# A nanobody against a short-chain dehydrogenase

The surface this nanobody covers is a patchwork of helices, strands and loops, with charged side chains among the aromatic and aliphatic ones. It belongs to a short-chain dehydrogenase from an Actinomycetes bacterium. Every structure and outcome described here is computed, not measured.

Target sequence: MPTLLTFGARNVGRVLARELARDGWNSAGVARMQMTGGSARRGMPTRGPWAAAAFATRALTQSVAAELRERNVHVALVIVDAIIESEKTADWLKGDPAEKSASMEEIARAIAYLHAQSPRAWTHELQLTPALETWVP

Starting nanobody: QVQLVESGGGLVQAGGSLRLSCGASGTIDYINKMGWYRQASGKQRELVASIWSDGLTSYADSVKGRFTISRDNAKNTVYLQMNSLKPEDTAVYYCKALTSGDMDVYSYWGQGTQVTVSS

The predicted pose of the binder on its target:
Amino acid sequence: MPTLLTFGARNVGRVLARELARDGWNSAGVARMQMTGGSARRGMPTRGPWAAAAFATRALTQSVAAELRERNVHVALVIVDAIIESEKTADWLKGDPAEKSASMEEIARAIAYLHAQSPRAWTHELQLTPALETWVP
Amino acid sequence: QVQLVESGGGLVQAGGSLRLSCGASGTIDYINKMGWYRQASGKQRELVASIWSDGLTSYADSVKGRFTISRDNAKNTVYLQMNSLKPEDTAVYYCKALTSGDMDVYSYWGQGTQVTVSS
Repeated sequence: MPTLLTFGARNVGRVLARELARDGWNSAGVARMQMTGGSARRGMPTRGPWAAAAFATRALTQSVAAELRERNVHVALVIVDAIIESEKTADWLKGDPAEKSASMEEIARAIAYLHAQSPRAWTHELQLTPALETWVP
Repeated sequence: QVQLVESGGGLVQAGGSLRLSCGASGTIDYINKMGWYRQASGKQRELVASIWSDGLTSYADSVKGRFTISRDNAKNTVYLQMNSLKPEDTAVYYCKALTSGDMDVYSYWGQGTQVTVSS
């Protein structure tokens, strides 16, 4: 049976688990998901080491997905190409348009969508980019 | 890893101008957002102005139209042009930088520069 495991930043993963649980979603029969930032899709000036690490994570996620597919485990990479609004970032984002940052609730909704996918249409990579983010692949 | 150094503070008469600058340096230098905060004696630190690397700005209502924030991404430097200064603008001004990596965020503060506006 597939099981949802949230990877990525410690605080983000915990908040996402709470949002999914609040919506009545349980962990039985869920997929594995890896999360990373926009550095997995693009190198920025002076961010070469970050981009190299993120691209390596993307490659590793592909290998794990191929390995676990035969066990009926959906492995996906969720790329959040933005600063995520959270308790840690709330003060920095005060006064900015909401569409400059990513929403935990919208990320959780996207993950719930991936979890509900049939094996006939599993998503491997999903990029979430707020409307005011200027770097889009 | 990011070090912030402010300059440009000082004493100025009401109605005058000052330009603050804050240079950022360190091992890894992409800085998503930079800004200025201030803390008057006996009060909490408050946001004055901020600017994203793509140029999006925000200002506190009390400084709109008088202060202008700008940045030079090539130098990792943020500036605050303060015009029409009032005694109420007297405070220690702090530079702040926000950087992110691998879904985490990091913030850095400068040590502050005093701005004093006399009547």

Numbering runs sequentially along each chain, without an antibody scheme. Mutated positions are the binder's, and the residues they contact are the target's. Each trial is compared with its parent, the highest-ranked design up to that point.

## CDR2 and the body of CDR3

Problem: Binder S58 hydrogen-bonds to target D96 and the G95 backbone, while binder S100 bonds to R47 through its own backbone. What happens with S58T and S100Y?

Solution: The pair is predicted to strengthen binding and is carried forward. T58 keeps the D96 bond and rests against G95. Y100 keeps the R47 bond, lies against A82 and I83, and hydrogen-bonds to E133. The larger ring plausibly fills space that serine leaves empty, though either mutation could be responsible.

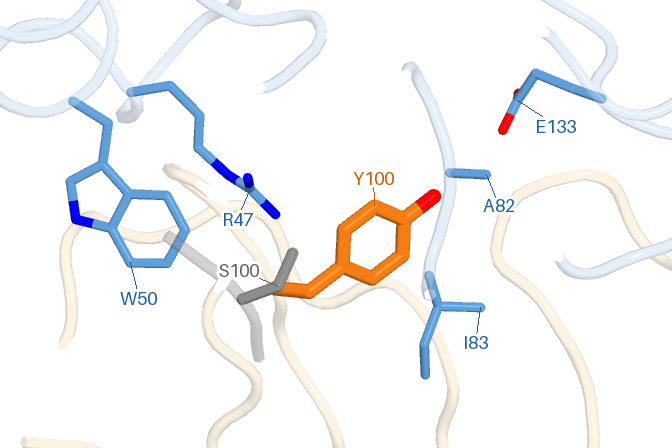
S100Y beside target R47, W50, A82, I83 and E133, with the old side chain gray, the new one orange and target residues blue. Dashes in these pictures mark polar contacts in a single prediction; the text follows the consensus of the predictions, so the two can differ.

Problem: Binder K96 and S107 touch target W92, T99 hydrogen-bonds to R47, and M103 contacts M35 and T36. How do K96R, T99V, M103F and S107D fare together?

Solution: Predicted affinity is higher, and all four enter the parent. R96 adds a salt bridge to D91, and D107 a hydrogen bond to W92. F103 spreads across A9, V12, M35, T36, G37, V80 and I84, a largely nonpolar pocket. These gains apparently outweigh the bond that V99 gives up.

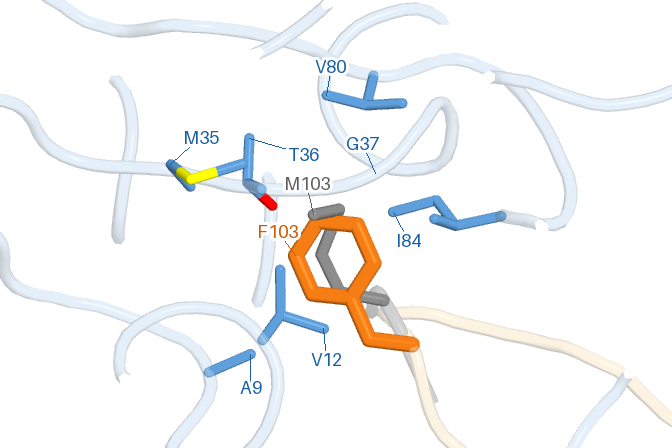
M103F among target A9, V12, M35, T36, G37, V80 and I84.

Problem: Binder L98 leans on target W92, and F103 occupies the pocket. What if the ring changes places, through L98F and F103V?

Solution: The design ranks far lower and is dropped. F98 reaches I83 as well as W92, but V103 only grazes A9 and N11, and binder Y100 loses A82. Emptying the pocket is the likely cost, although crowding by F98 cannot be excluded.

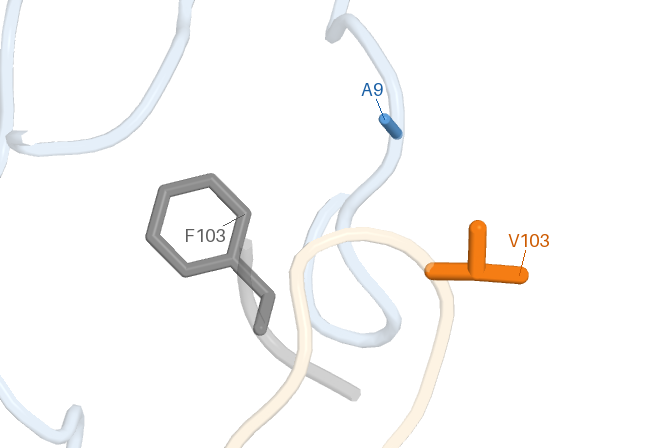
F103V near target A9, with the old binder laid onto the new pose.

Problem: Binder Y100 now hydrogen-bonds to the backbone of target A82 and I84, and D107 to W92. What follows from Y100F and D107S?

Solution: They are predicted to weaken binding, so the parent stays. F100 still meets I83 and R47 but has no hydroxyl to offer the target backbone. S107 touches W92 without bonding to it. Those missing hydrogen bonds probably matter, in unknown shares.

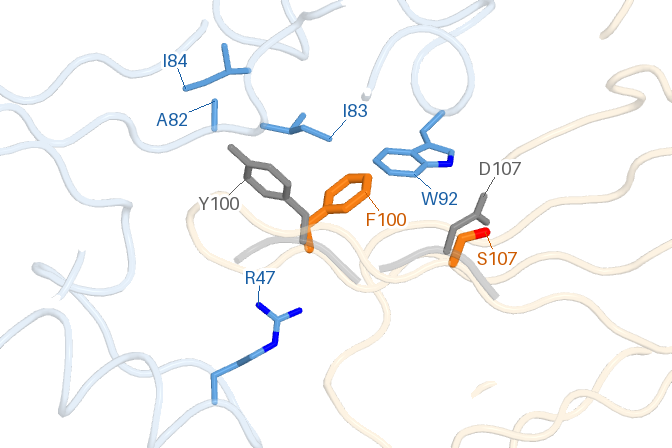
Y100F and D107S with target R47, A82, I83, I84 and W92.

Problem: Binder Y100 lies along target A82 to I84, and F103 sits in the pocket nearby. How does the design respond to Y100T and F103L?

Solution: It ranks lower and is set aside. T100 retains R47 and I83 but loses the bonds to the A82 and I84 backbone. L103 holds M35, T36, G37 and I84, missing A9, V12 and V80. Both side chains seem to lack the reach of the rings.

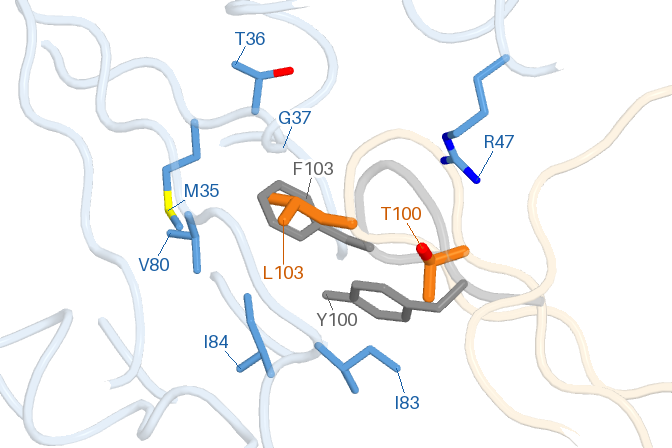
F103L and Y100T with target M35, T36, G37, R47, V80, I83 and I84.

## The rim at target P97

Problem: Binder L56, in CDR2, rests against target P97 and K100. What does L56P do?

Solution: It is predicted to impair binding, and leucine stays. P56 loses P97 and only brushes K100, while binder T58 loses its bond to D96. Proline has less reach and constrains the backbone, which may also disturb its neighbour.

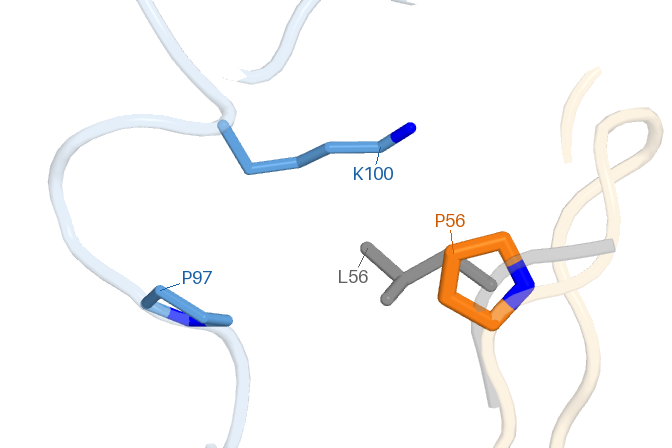
L56P beside target P97 and K100.

## Around target R47, W50 and the pocket

Problem: Binder Y100 bonds to the target backbone at A82 and I84, whereas D102 sits loosely by G37, S39 and W50. What comes of Y100M and D102M?

Solution: Predicted affinity is lower, and neither is kept. M102 gains nonpolar contact with W50 and A53. M100 still touches A82 and I83 but cannot replace the hydroxyl's bonds, and binder F103 slips away from A9, V12 and M35. The new contact seems too little to repay these losses.

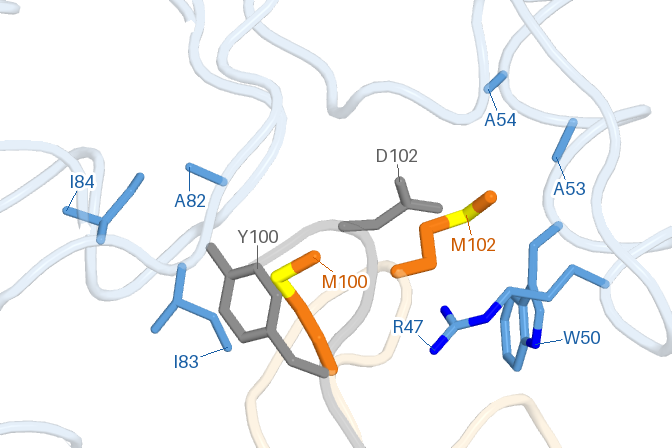
Y100M and D102M with target R47, W50, A53, A54, A82, I83 and I84.

Problem: Binder G101 makes only glancing contact with target R47 and W50. What is the effect of G101P?

Solution: Proline is predicted to be advantageous here and joins the parent. Its ring settles against both R47 and W50, and it may also steady the loop. Binder Y100 trades A82 for T89, so its A82 bond appears dispensable. Unlike at position 56, proline here adds contact where there was almost none.

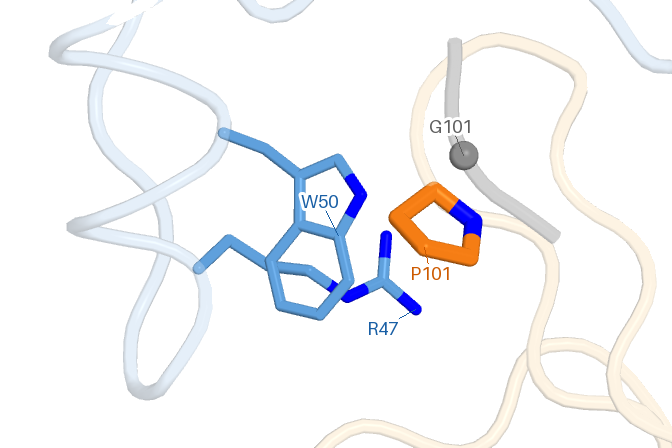
G101P beside target R47 and W50.

Problem: Binder Y30 lies against target M44 and R47, its backbone bonding to T46 and R47, while V99 just skims R47. What about Y30W with V99A?

Solution: The combination ranks lower and is discarded. W30 keeps the other contacts but loses the backbone bond to R47, and A99 has no steady partner. Binder D102 also loses its hold on G37 and S39, suggesting a shift in CDR3 that either mutation might cause.

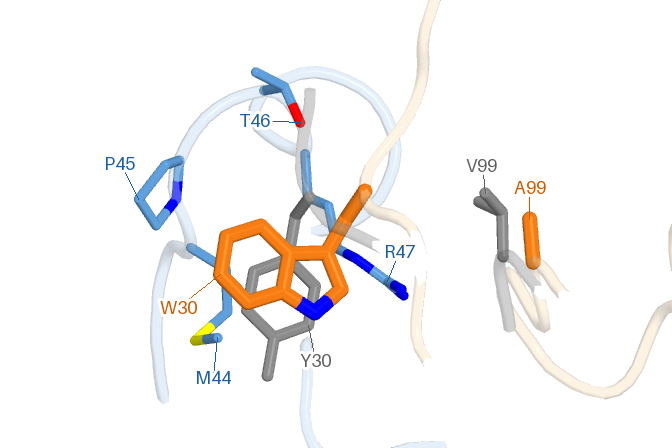
Y30W and V99A with target M44, P45, T46 and R47.

Problem: Binder F103 spans the pocket from target A9 and V12 to V80 and I84. How does F103L fare alone?

Solution: It is predicted to weaken binding, so phenylalanine remains. Leucine keeps M35, T36 and I84 but gives up A9, V12, G37 and V80. This isolates position 103: being hydrophobic is apparently not enough, and the pocket seems to favor the broad ring over leucine, in line with the earlier valine result.

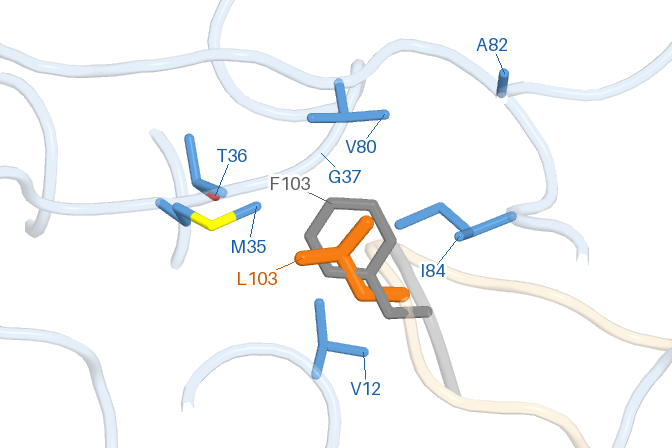
F103L among target V12, M35, T36, G37, V80, A82 and I84.

## The charged and polar surroundings

Problem: Binder N32 hydrogen-bonds to target R47, and V105 lightly touches K88 and T89. Where do N32D and V105I lead?

Solution: They are predicted to improve binding and form the new parent. D32 turns the hydrogen bond into a salt bridge, and the longer I105 sits against K88 and T89. Both are plausible gains, and this trial cannot separate them.

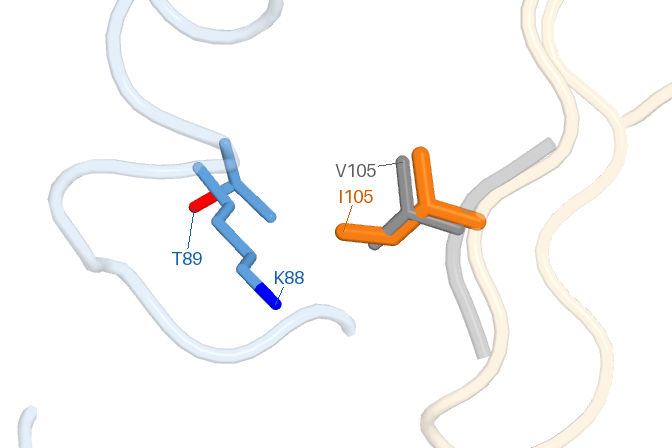
V105I beside target K88 and T89.

Problem: Binder R96 forms a salt bridge with target D91 and lies against W92. What happens when R96K restores the original lysine?

Solution: Predicted affinity is lower, and arginine is retained. K96 still touches W92, but the salt bridge disappears, and binder D54 ends up near the like-charged E133. The charge at 96 is unchanged, so arginine's longer reach and broad guanidinium group probably make the difference.

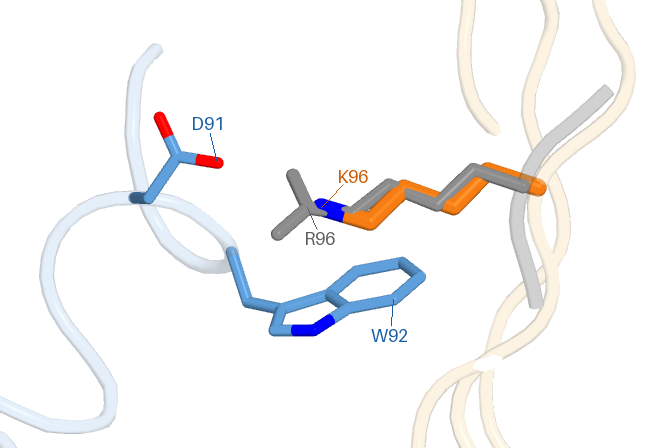
R96K beside target D91 and W92.

Problem: Binder I28 grazes target T46, and S50 grazes D96. Y100 contacts R47, I83 and I84, while D102 now touches G37 and W50 and hydrogen-bonds to G38 and S39. What is the net effect of I28V, S50Y, Y100R and D102N?

Solution: The set is predicted to be very damaging and is rejected. New contacts do appear: V28 meets R47, Y50 touches W92 and bonds to D96, and R100 pairs with E133. But position 100 loses its bonds to R47 and I84, and N102 keeps only W50. Losing these backbone interactions may dominate, though no single mutation can be blamed.

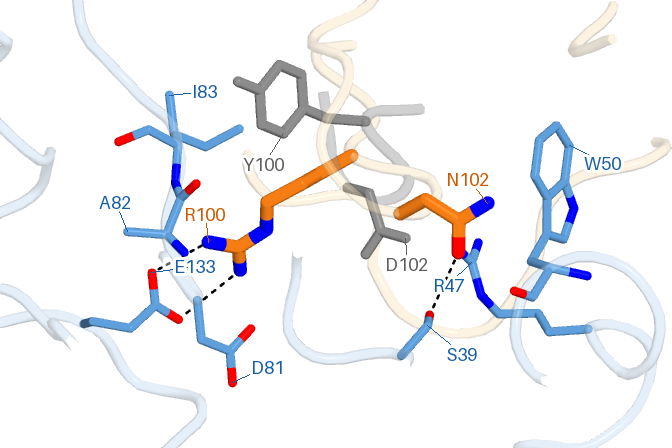
D102N and Y100R with target S39, R47, W50, D81, A82, I83 and E133.

Problem: Binder D32 pairs with target R47, and R96 with D91. What do the reversions D32N and R96K do together?

Solution: The design ranks lower, leaving the parent in place. Both salt bridges vanish, although N32 still hydrogen-bonds to R47. Binder Y100 and D107 also lose their bonds to R47 and W92, respectively. Since R96K alone already ranks lower, this says little about D32 itself.

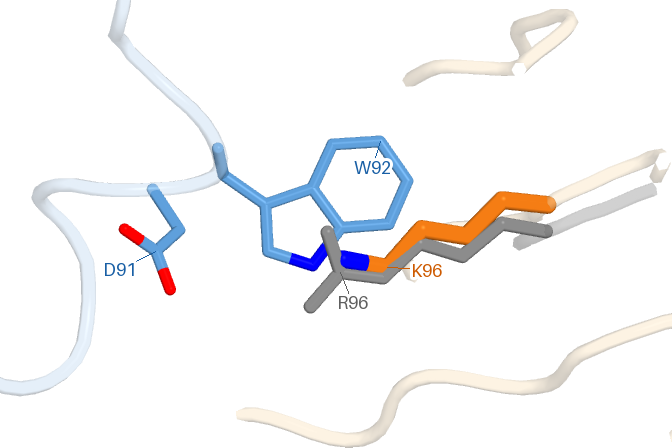
R96K with target D91 and W92.

Problem: Binder D54 forms a salt bridge with target K100 and touches T134, while D102 bonds to G38 and S39. How do D54A and D102N change things?

Solution: They are predicted to impair binding and are not adopted. A54 keeps only T134, and N102 bonds to T36 and the G37 backbone instead. A carboxylate suits both a lysine and a run of backbone NH groups, so either loss could explain the result.

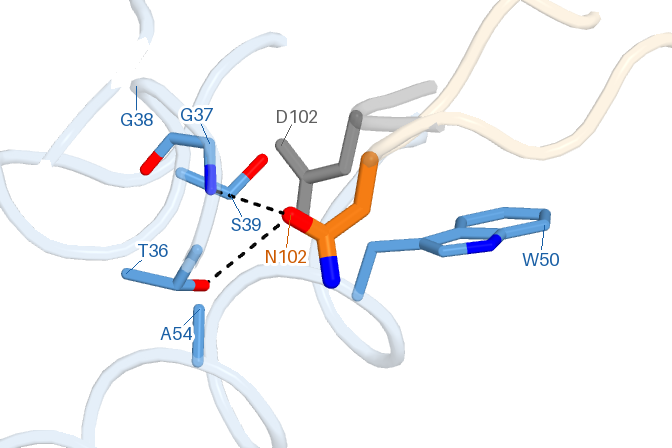
D102N with target T36, G37, G38, S39, W50 and A54.

Problem: Binder D104 hydrogen-bonds to target W50. What does D104Y bring?

Solution: It is predicted to be tolerated, ranking about the same, and the parent is kept. Y104 rests against W50, while binder Y106 loses that contact and Y100 loses its R47 bond. Gains and losses may simply cancel.

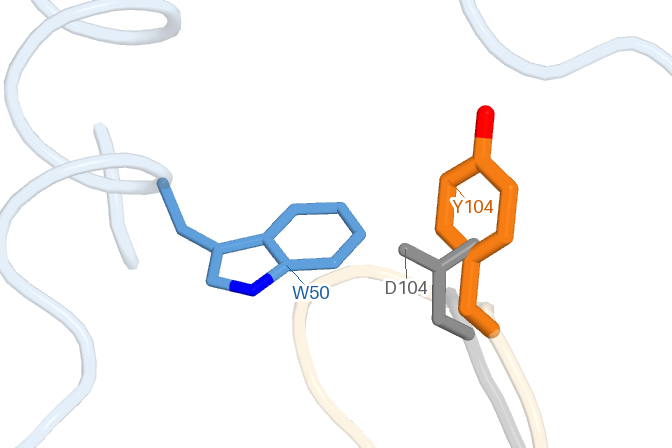
D104Y beside target W50.

## The whole interface

The best design carries N32D, S58T, K96R, T99V, S100Y, G101P, M103F, V105I and S107D. It ranks far higher than the start, and its interface is predicted with confidence.

Final nanobody: QVQLVESGGGLVQAGGSLRLSCGASGTIDYIDKMGWYRQASGKQRELVASIWSDGLTTYADSVKGRFTISRDNAKNTVYLQMNSLKPEDTAVYYCRALVYPDFDIYDYWGQGTQVTVSS

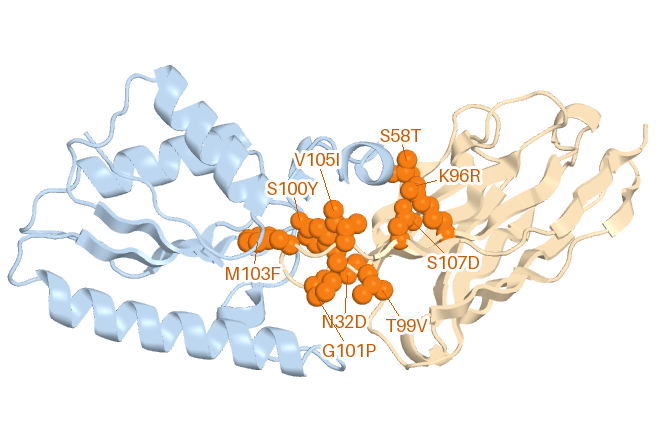
The final complex, with the target pale blue, the binder pale orange and side chains that differ from the start as orange spheres.

Single mutations give the clearest guidance. The predictions favor phenylalanine at binder 103 for the nonpolar pocket, arginine at 96 to reach target D91, proline at 101 against R47 and W50, and leucine at 56 against P97 and K100. Position 104 accepts aspartate or tyrosine.

With less certainty, because they change only in groups, the predictions favor tyrosine at binder 100 for the target's I83 and I84, and isoleucine at 105 for K88 and T89. They also lean toward aspartates at 32, 54, 102 and 107, facing target R47, K100, the G38–S39 backbone and W92, respectively. Binder Y30, K33, W52, T58 and L98 complete the grip around target R47, W92 and D96.

The predictions argue against smaller side chains at 103, lysine at 96, proline at 56, and combinations that trade hydrogen bonds to the target backbone for contacts elsewhere.